Student: The target is very short patch repair endonuclease from Actinomycetes: MTKTKTQVVQPRDPAVTSRIMSAVRAKDTKPELLLRRAVHARGGRYRLHAADVPGRPDLVVRGKKIAIFVDGDLWHGNPAEWRRRGKDDLAGLFPTRTQWWVDKIERNVRRDQDVDRELAARGWRVLRLWASDIIADPDAAADRVIIALREDS

The starting minibinder, our first baseline, is: MLSEEERRRIAEEVARAVLGVRAPSEEVVFLFLYFLDIYEAFGGRDVERGIREAFRIANADYTDEQVREIRRALRRILREARR

Tutor: All structures and binding effects here are computed rather than measured, and may be mistaken.

Student: Binder F42, in a loop, rests against target P95. Is F42Y predicted to improve on the baseline?

Tutor: Yes, it is an improvement and becomes the baseline. Tyrosine keeps a ring against P95 and adds a hydroxyl, but finds no new partner, so the contacts leave the gain unexplained.

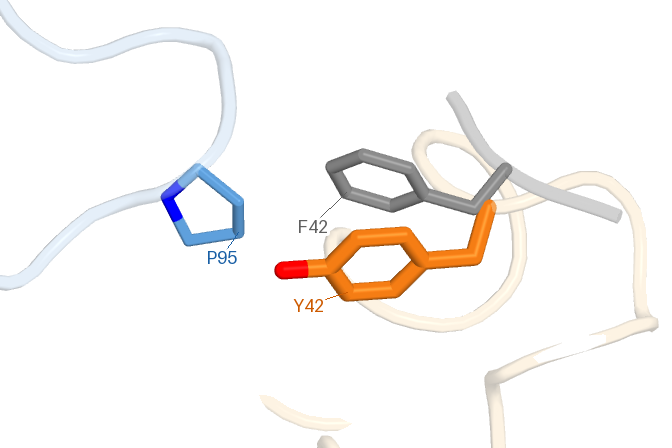
F42Y beside target P95, with the old side chain gray, the new one orange and target residues blue. Each close-up shows one of several predicted models, with close polar atoms joined by dashes; some don't hold up in repeat predictions, and the text doesn't count them.

Student: Should Y42T with Q66W and A73L be considered a predicted gain in binding? Y42 meets target P95, Q66 touches target I20 and hydrogen-bonds to R19's backbone, and A73 has no steady partner.

Tutor: No, it loses predicted binding. W66 reaches target I20 and M21, but T42 and L73 make no lasting contact, and the binder shifts, giving up other packing on I20 and V24. Either the lost ring or the bulky tryptophan could be responsible.

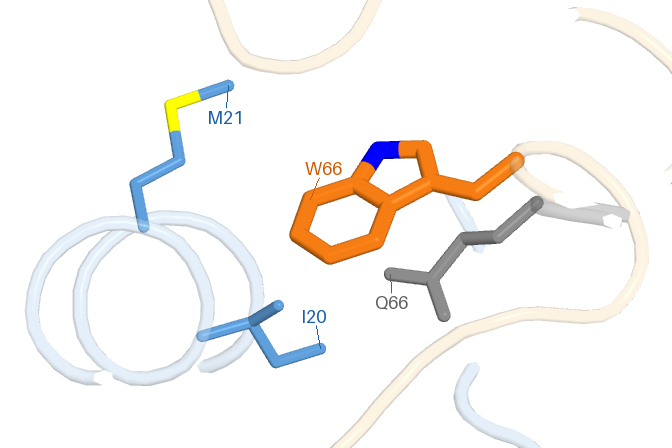
Q66W near target I20 and M21, with the old binder laid onto the new pose.

Student: Do Y34E, D37A and A60I raise predicted affinity? Y34 lies against target L74, F94 and W101 and hydrogen-bonds to L93's backbone. D37 touches target T96, salt-bridges to R97 and hydrogen-bonds to W101. A60 meets target A23.

Tutor: No, it falls sharply, and no reliable complex emerges. Removing both an aromatic ring and a charge pair from helix 2 probably hurts, though the mutations cannot be judged separately.

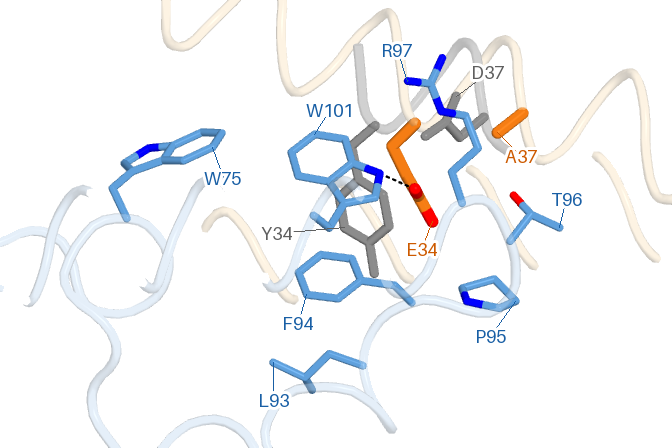
Y34E and D37A with target L93, F94, R97 and W101.

Student: I57, on helix 3, sits against target L74, E81 and R85. Is I57E predicted to beat the baseline?

Tutor: No, it is a large step backward, with no dependable placement of the binder. Glutamate probably suits neither the greasy L74 nor the negative E81, even with R85 nearby.

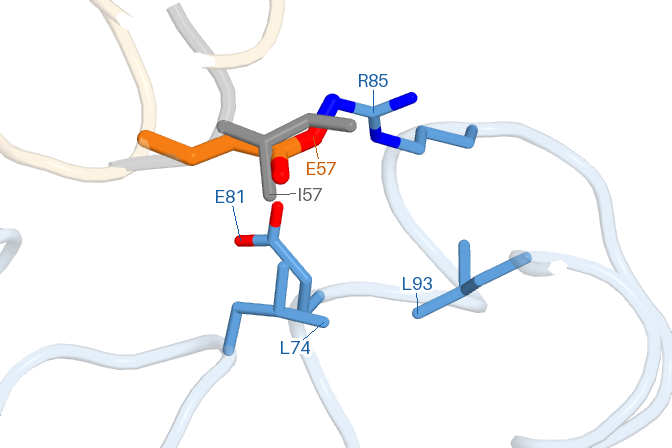
I57E among target L74, E81, R85 and L93.

Student: Should Y34R with E69G and R76Y be expected to gain binding? Y34 occupies the target's L74, F94 and W101 patch, E69 salt-bridges to target R12, and R76 has no steady partner.

Tutor: No, predicted binding drops steeply and the binder's position becomes uncertain. A charge at 34 may suit that hydrophobic patch poorly, but glycine also removes an ion pair and could loosen helix 4.

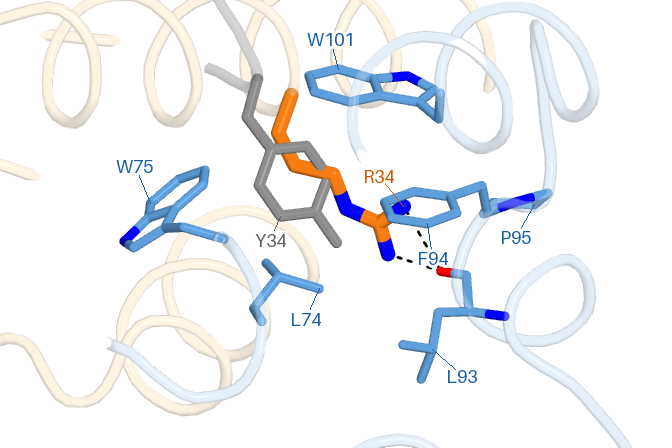
Y34R with target L74, L93, F94 and W101.

Student: R7, on helix 1, leans on target R97 despite their like charges. Is R7M a predicted gain in affinity?

Tutor: No, it reduces predicted affinity. Methionine still touches R97 and removes the apparent repulsion, so the contacts do not account for the loss.

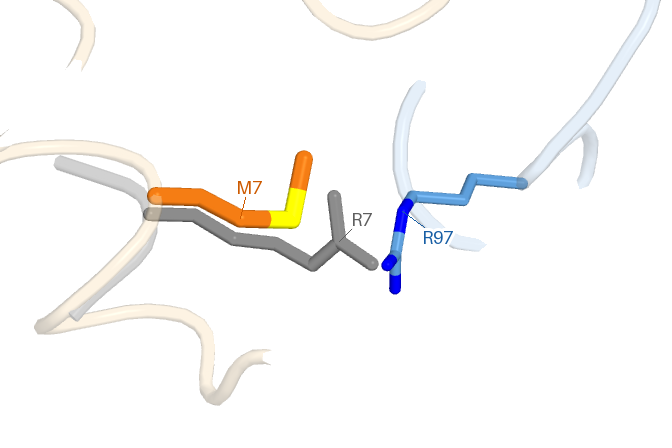
R7M beside target R97.

Student: Are L31M, L33T and R76K together predicted to be an improvement? L31 touches target V24 and W75, L33 covers target W100 and W101, and R76 has no regular contact.

Tutor: No, they are a big setback. M31 keeps only W75, T33 keeps only W101, and K76 stays unengaged. Binder Q66 gains a hydrogen bond to target I20's backbone, but other packing on I20, V24 and A26 disappears. Thinner hydrophobic coverage is a plausible cause.

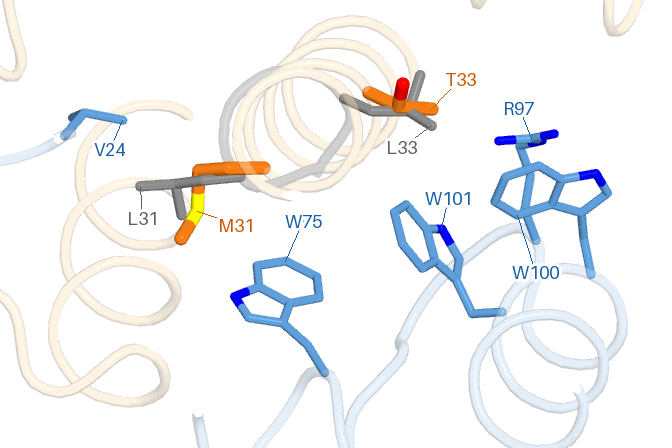
L31M and L33T with target V24, W75, W100 and W101.

Student: F30, on helix 2, presses against target W75 and K104. Should F30D count as a predicted gain-of-binding mutant?

Tutor: Yes, it gains predicted binding and is the new baseline. D30 touches target W75 and W101 and salt-bridges to K104. The binder shifts, letting its E26 pair with target K104 and R111, while helix 1 loses packing on I20 and M21. Matching this positive patch apparently outweighs those losses.

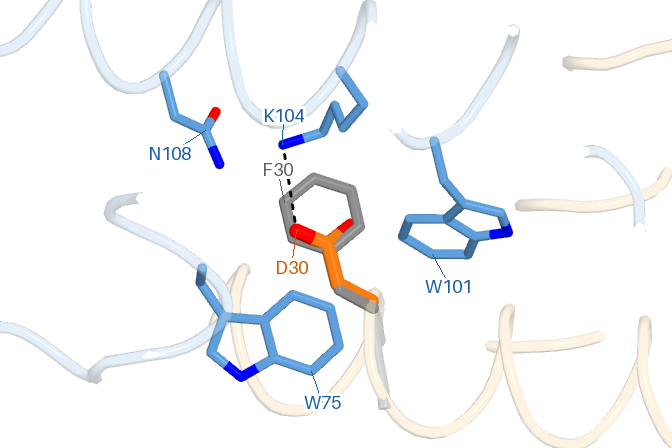
F30D with target W75, W101 and K104.

Student: Loop residue N59 hydrogen-bonds to target D73. Does N59Q raise predicted affinity?

Tutor: No, it is essentially unchanged, so N59 stays. The longer amide bonds to both target D73 and E81, but an extra hydrogen bond may gain little where water competes.

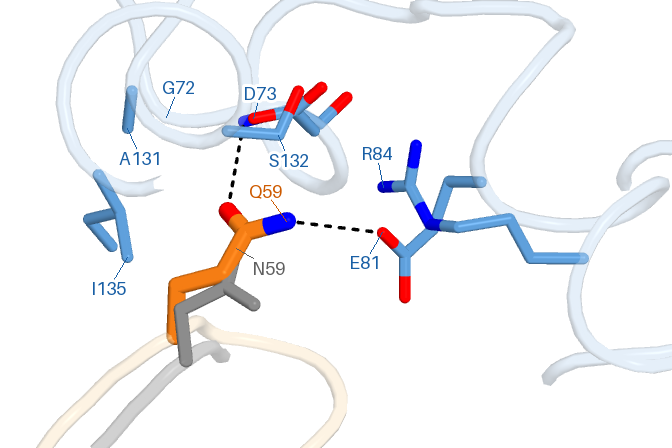
N59Q near target D73 and E81.

Student: Is V18F with D37A and Y62M predicted to improve on the baseline? V18 grazes target M21, Y62 grazes target A23, and D37 bonds to target R97 and W101.

Tutor: No, it is far worse, without a trustworthy binding position. D37A is the likeliest culprit, since alanine can make neither bond, but it is not isolated here.

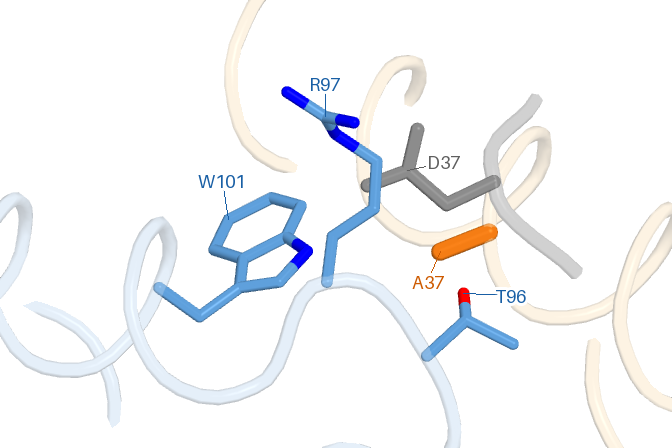
D37A with target T96, R97 and W101.

Student: E27 lies against target W75 and hydrogen-bonds to H76. Should E27T be expected to gain binding?

Tutor: No, the prediction is neutral, and E27 stays. Threonine keeps the W75 contact without the H76 bond, suggesting that bond adds little.

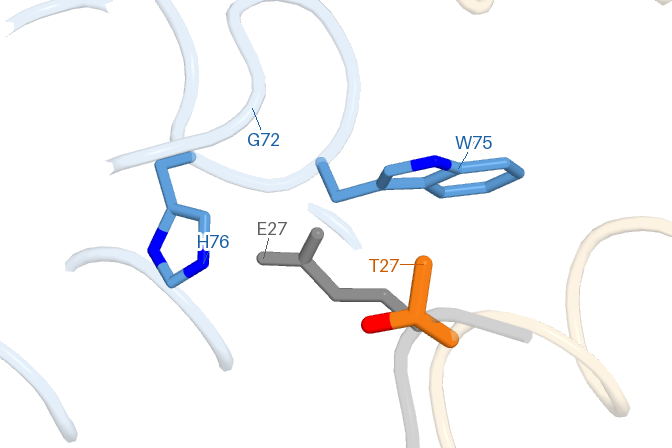
E27T beside target W75 and H76.

Student: R56 sits near the similarly charged target R85. Is R56K a gain-of-affinity mutation in the predictions?

Tutor: No, it comes out about level and is not kept. K56 makes a backbone hydrogen bond with R85, but remains positive, so probably little changes electrostatically.

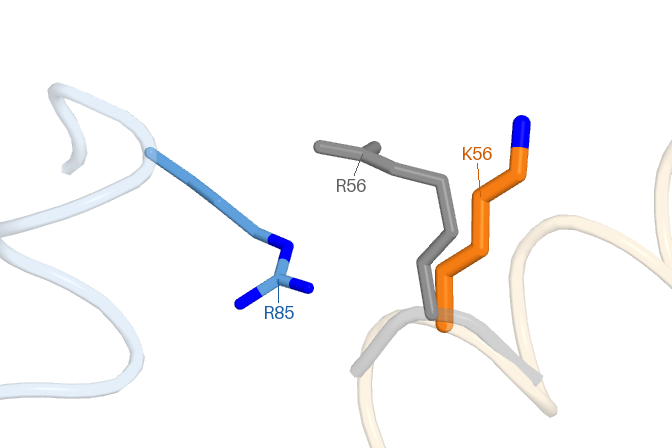
R56K beside target R85.

Student: Are E4K, R7Q and Q66M predicted to be a step forward? E4 salt-bridges to target R97 and hydrogen-bonds to W100, R7 leans on R97, and Q66 brushes target M21 and A23.

Tutor: No, a long step backward. K4 keeps only packing on target W100, Q7 hydrogen-bonds to R97, and M66 meets R19 and I20. The binder shifts, adding contacts at I20 and A23 but leaving T96. Reversing a charge near R97 may contribute, though the blame cannot be divided.

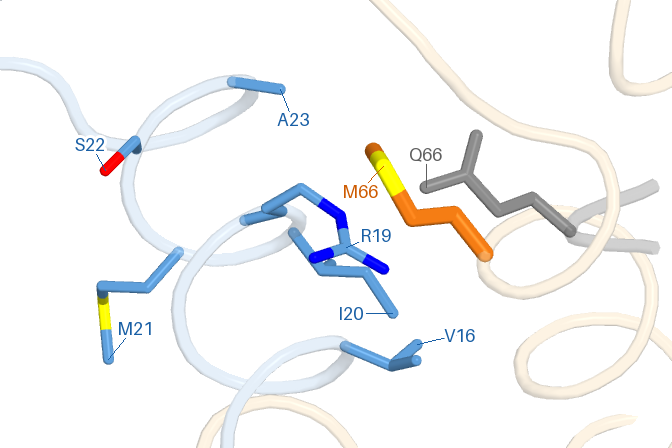
Q66M near target R19, I20, M21 and A23.

Student: D37 salt-bridges to target R97 and hydrogen-bonds to W101. Should D37Q be considered a predicted gain in binding?

Tutor: No, it loses a great deal. Glutamine still touches both and keeps the W101 bond, but the salt bridge goes, as does binder R7's packing on R97. That points to the short, negative side chain as what matters.

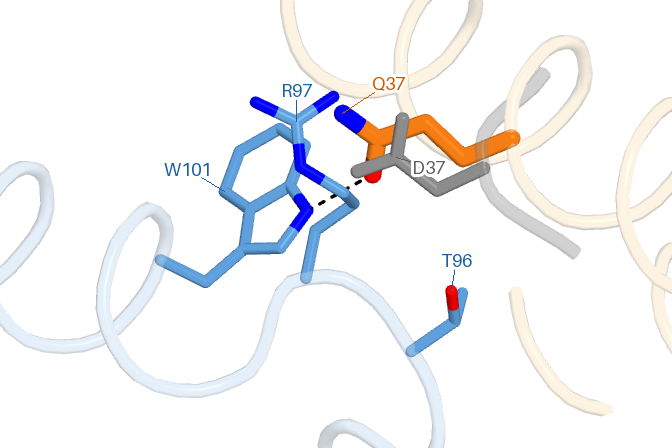
D37Q with target T96, R97 and W101.

Student: Do E4N, N59Q and A60V increase predicted affinity? E4 bonds to target R97 and W100, N59 bonds to target D73, and A60 only skims target A23 and V24.

Tutor: Yes, it improves, and all three enter the baseline. N4 hydrogen-bonds to target R97, Q59 bonds to D73's side chain and backbone and touches I135, and V60 settles against A23 and V24. Packing also appears at R25, L74 and P95, though T96 is lost. Valine may fill space that alanine leaves. Since N59Q alone is neutral, the gain presumably needs at least one of its companions.

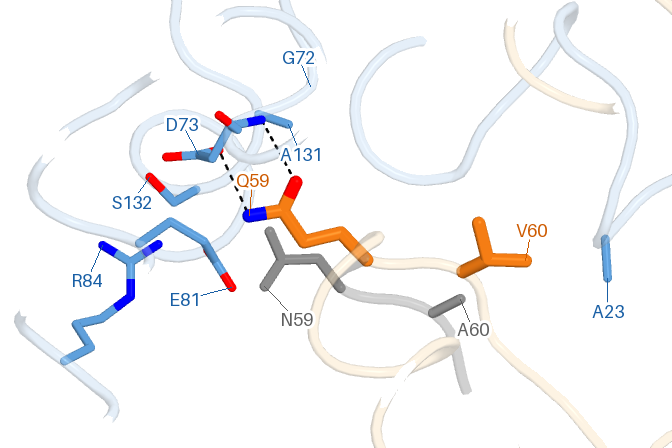
N59Q and A60V with target A23, D73 and E81.

Student: Is L19V with L31E and E65L predicted to surpass the baseline? L19 touches target V24, L31 touches target W75, and E65 salt-bridges to target R12.

Tutor: No, it falls far behind. V19 touches target V24 and R25, and E31 stays against W75, but L65 has no steady partner and binder I57 leaves E81. The broken salt bridge and a charge against tryptophan are both plausible costs.

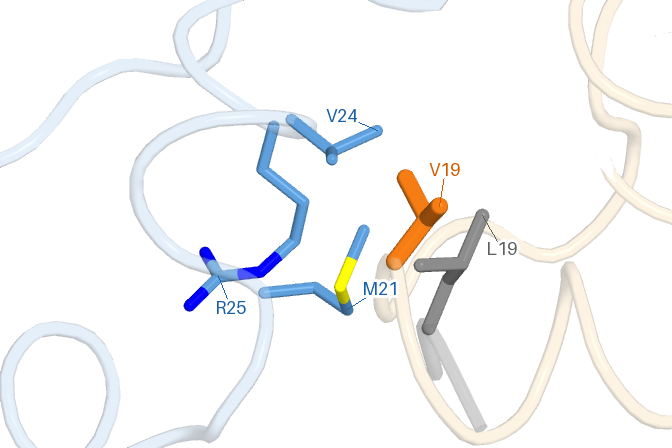
L19V near target M21, V24 and R25.

Student: Should D30E, Y34F and I57V together be expected to gain binding? D30 pairs with target K104, Y34 sits in its hydrophobic patch bonded to target L93's backbone, and I57 touches target L74, E81, R85 and L93.

Tutor: No, the predicted loss is large. E30 keeps the salt bridge, but F34 trades target L74 for P95 and cannot bond to L93, which V57 no longer reaches. Other contacts with P95 and D73's backbone also go. These conservative changes may together loosen a close fit.

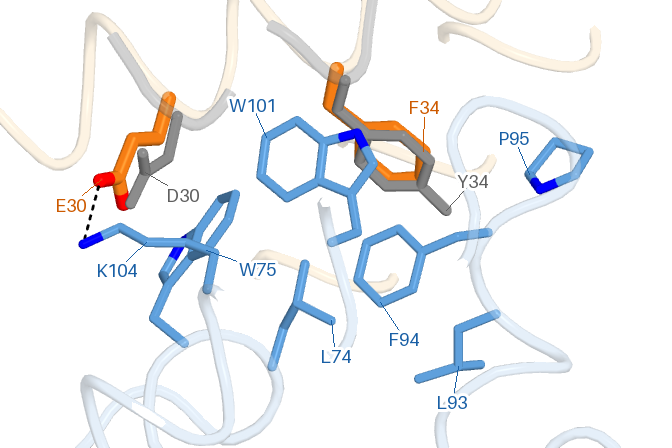
Y34F and D30E with target L74, L93, W101 and K104.

Student: Do L31H, L33Q and A41L improve predicted affinity? L31 meets target W75, L33 meets target W100 and W101, and A41 meets target P95.

Tutor: No, they reduce it greatly. H31 hydrogen-bonds to target W75, Q33 keeps both its tryptophans, and L41 adds T96. However, binder Y34, Y42 and Q59 lose packing, and binder R8 approaches the positive target K104. Polar groups may cover tryptophans poorly, or L41 may crowd its neighbours.

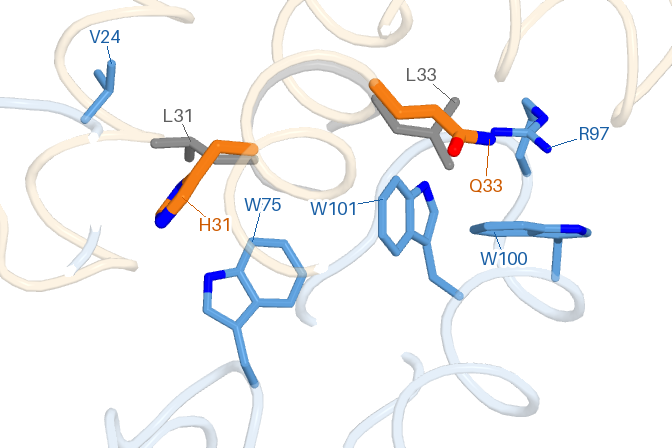
L33Q and L31H with target W75, W100 and W101.

Student: Which design is best overall?

Tutor: The one carrying E4N, F30D, F42Y, N59Q and A60V, predicted to bind far better than the start, with a confidently modelled interface: MLSNEERRRIAEEVARAVLGVRAPSEEVVDLFLYFLDIYEAYGGRDVERGIREAFRIAQVDYTDEQVREIRRALRRILREARR

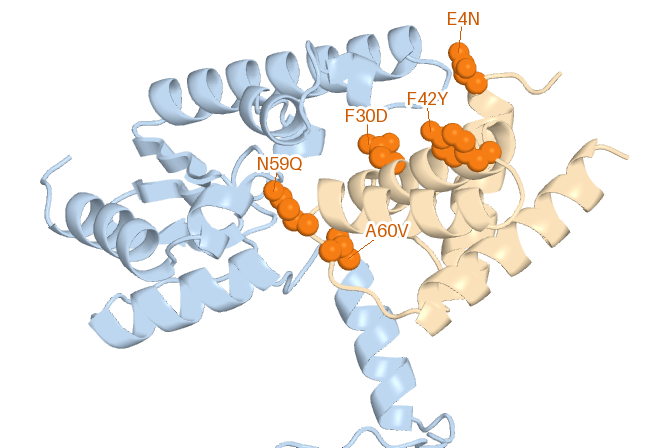
The final complex, with the target pale blue, the binder pale orange and side chains that differ from the start as orange spheres.

Student: What does this target want from a binder?

Tutor: The predictions favor a helix 2 that combines acidic and hydrophobic side chains: aspartate at 30 for target K104, and at 37 for target R97 and W101. They also favor hydrophobic I57 by target L74, tyrosine at 42 by target P95, and arginine over methionine at 7.

With less certainty, because the mutations come in groups, they favor Y34 by target L93 and F94, leucines at 31 and 33 against the target's tryptophans, and N4, Q59 and V60 together. Positions 27 and 56 tolerate the substitutions tried.

They argue against neutralizing D37, putting an acid at 57, or making the hydrophobic face of helix 2 broadly polar. An added hydrogen bond alone need not improve predicted binding.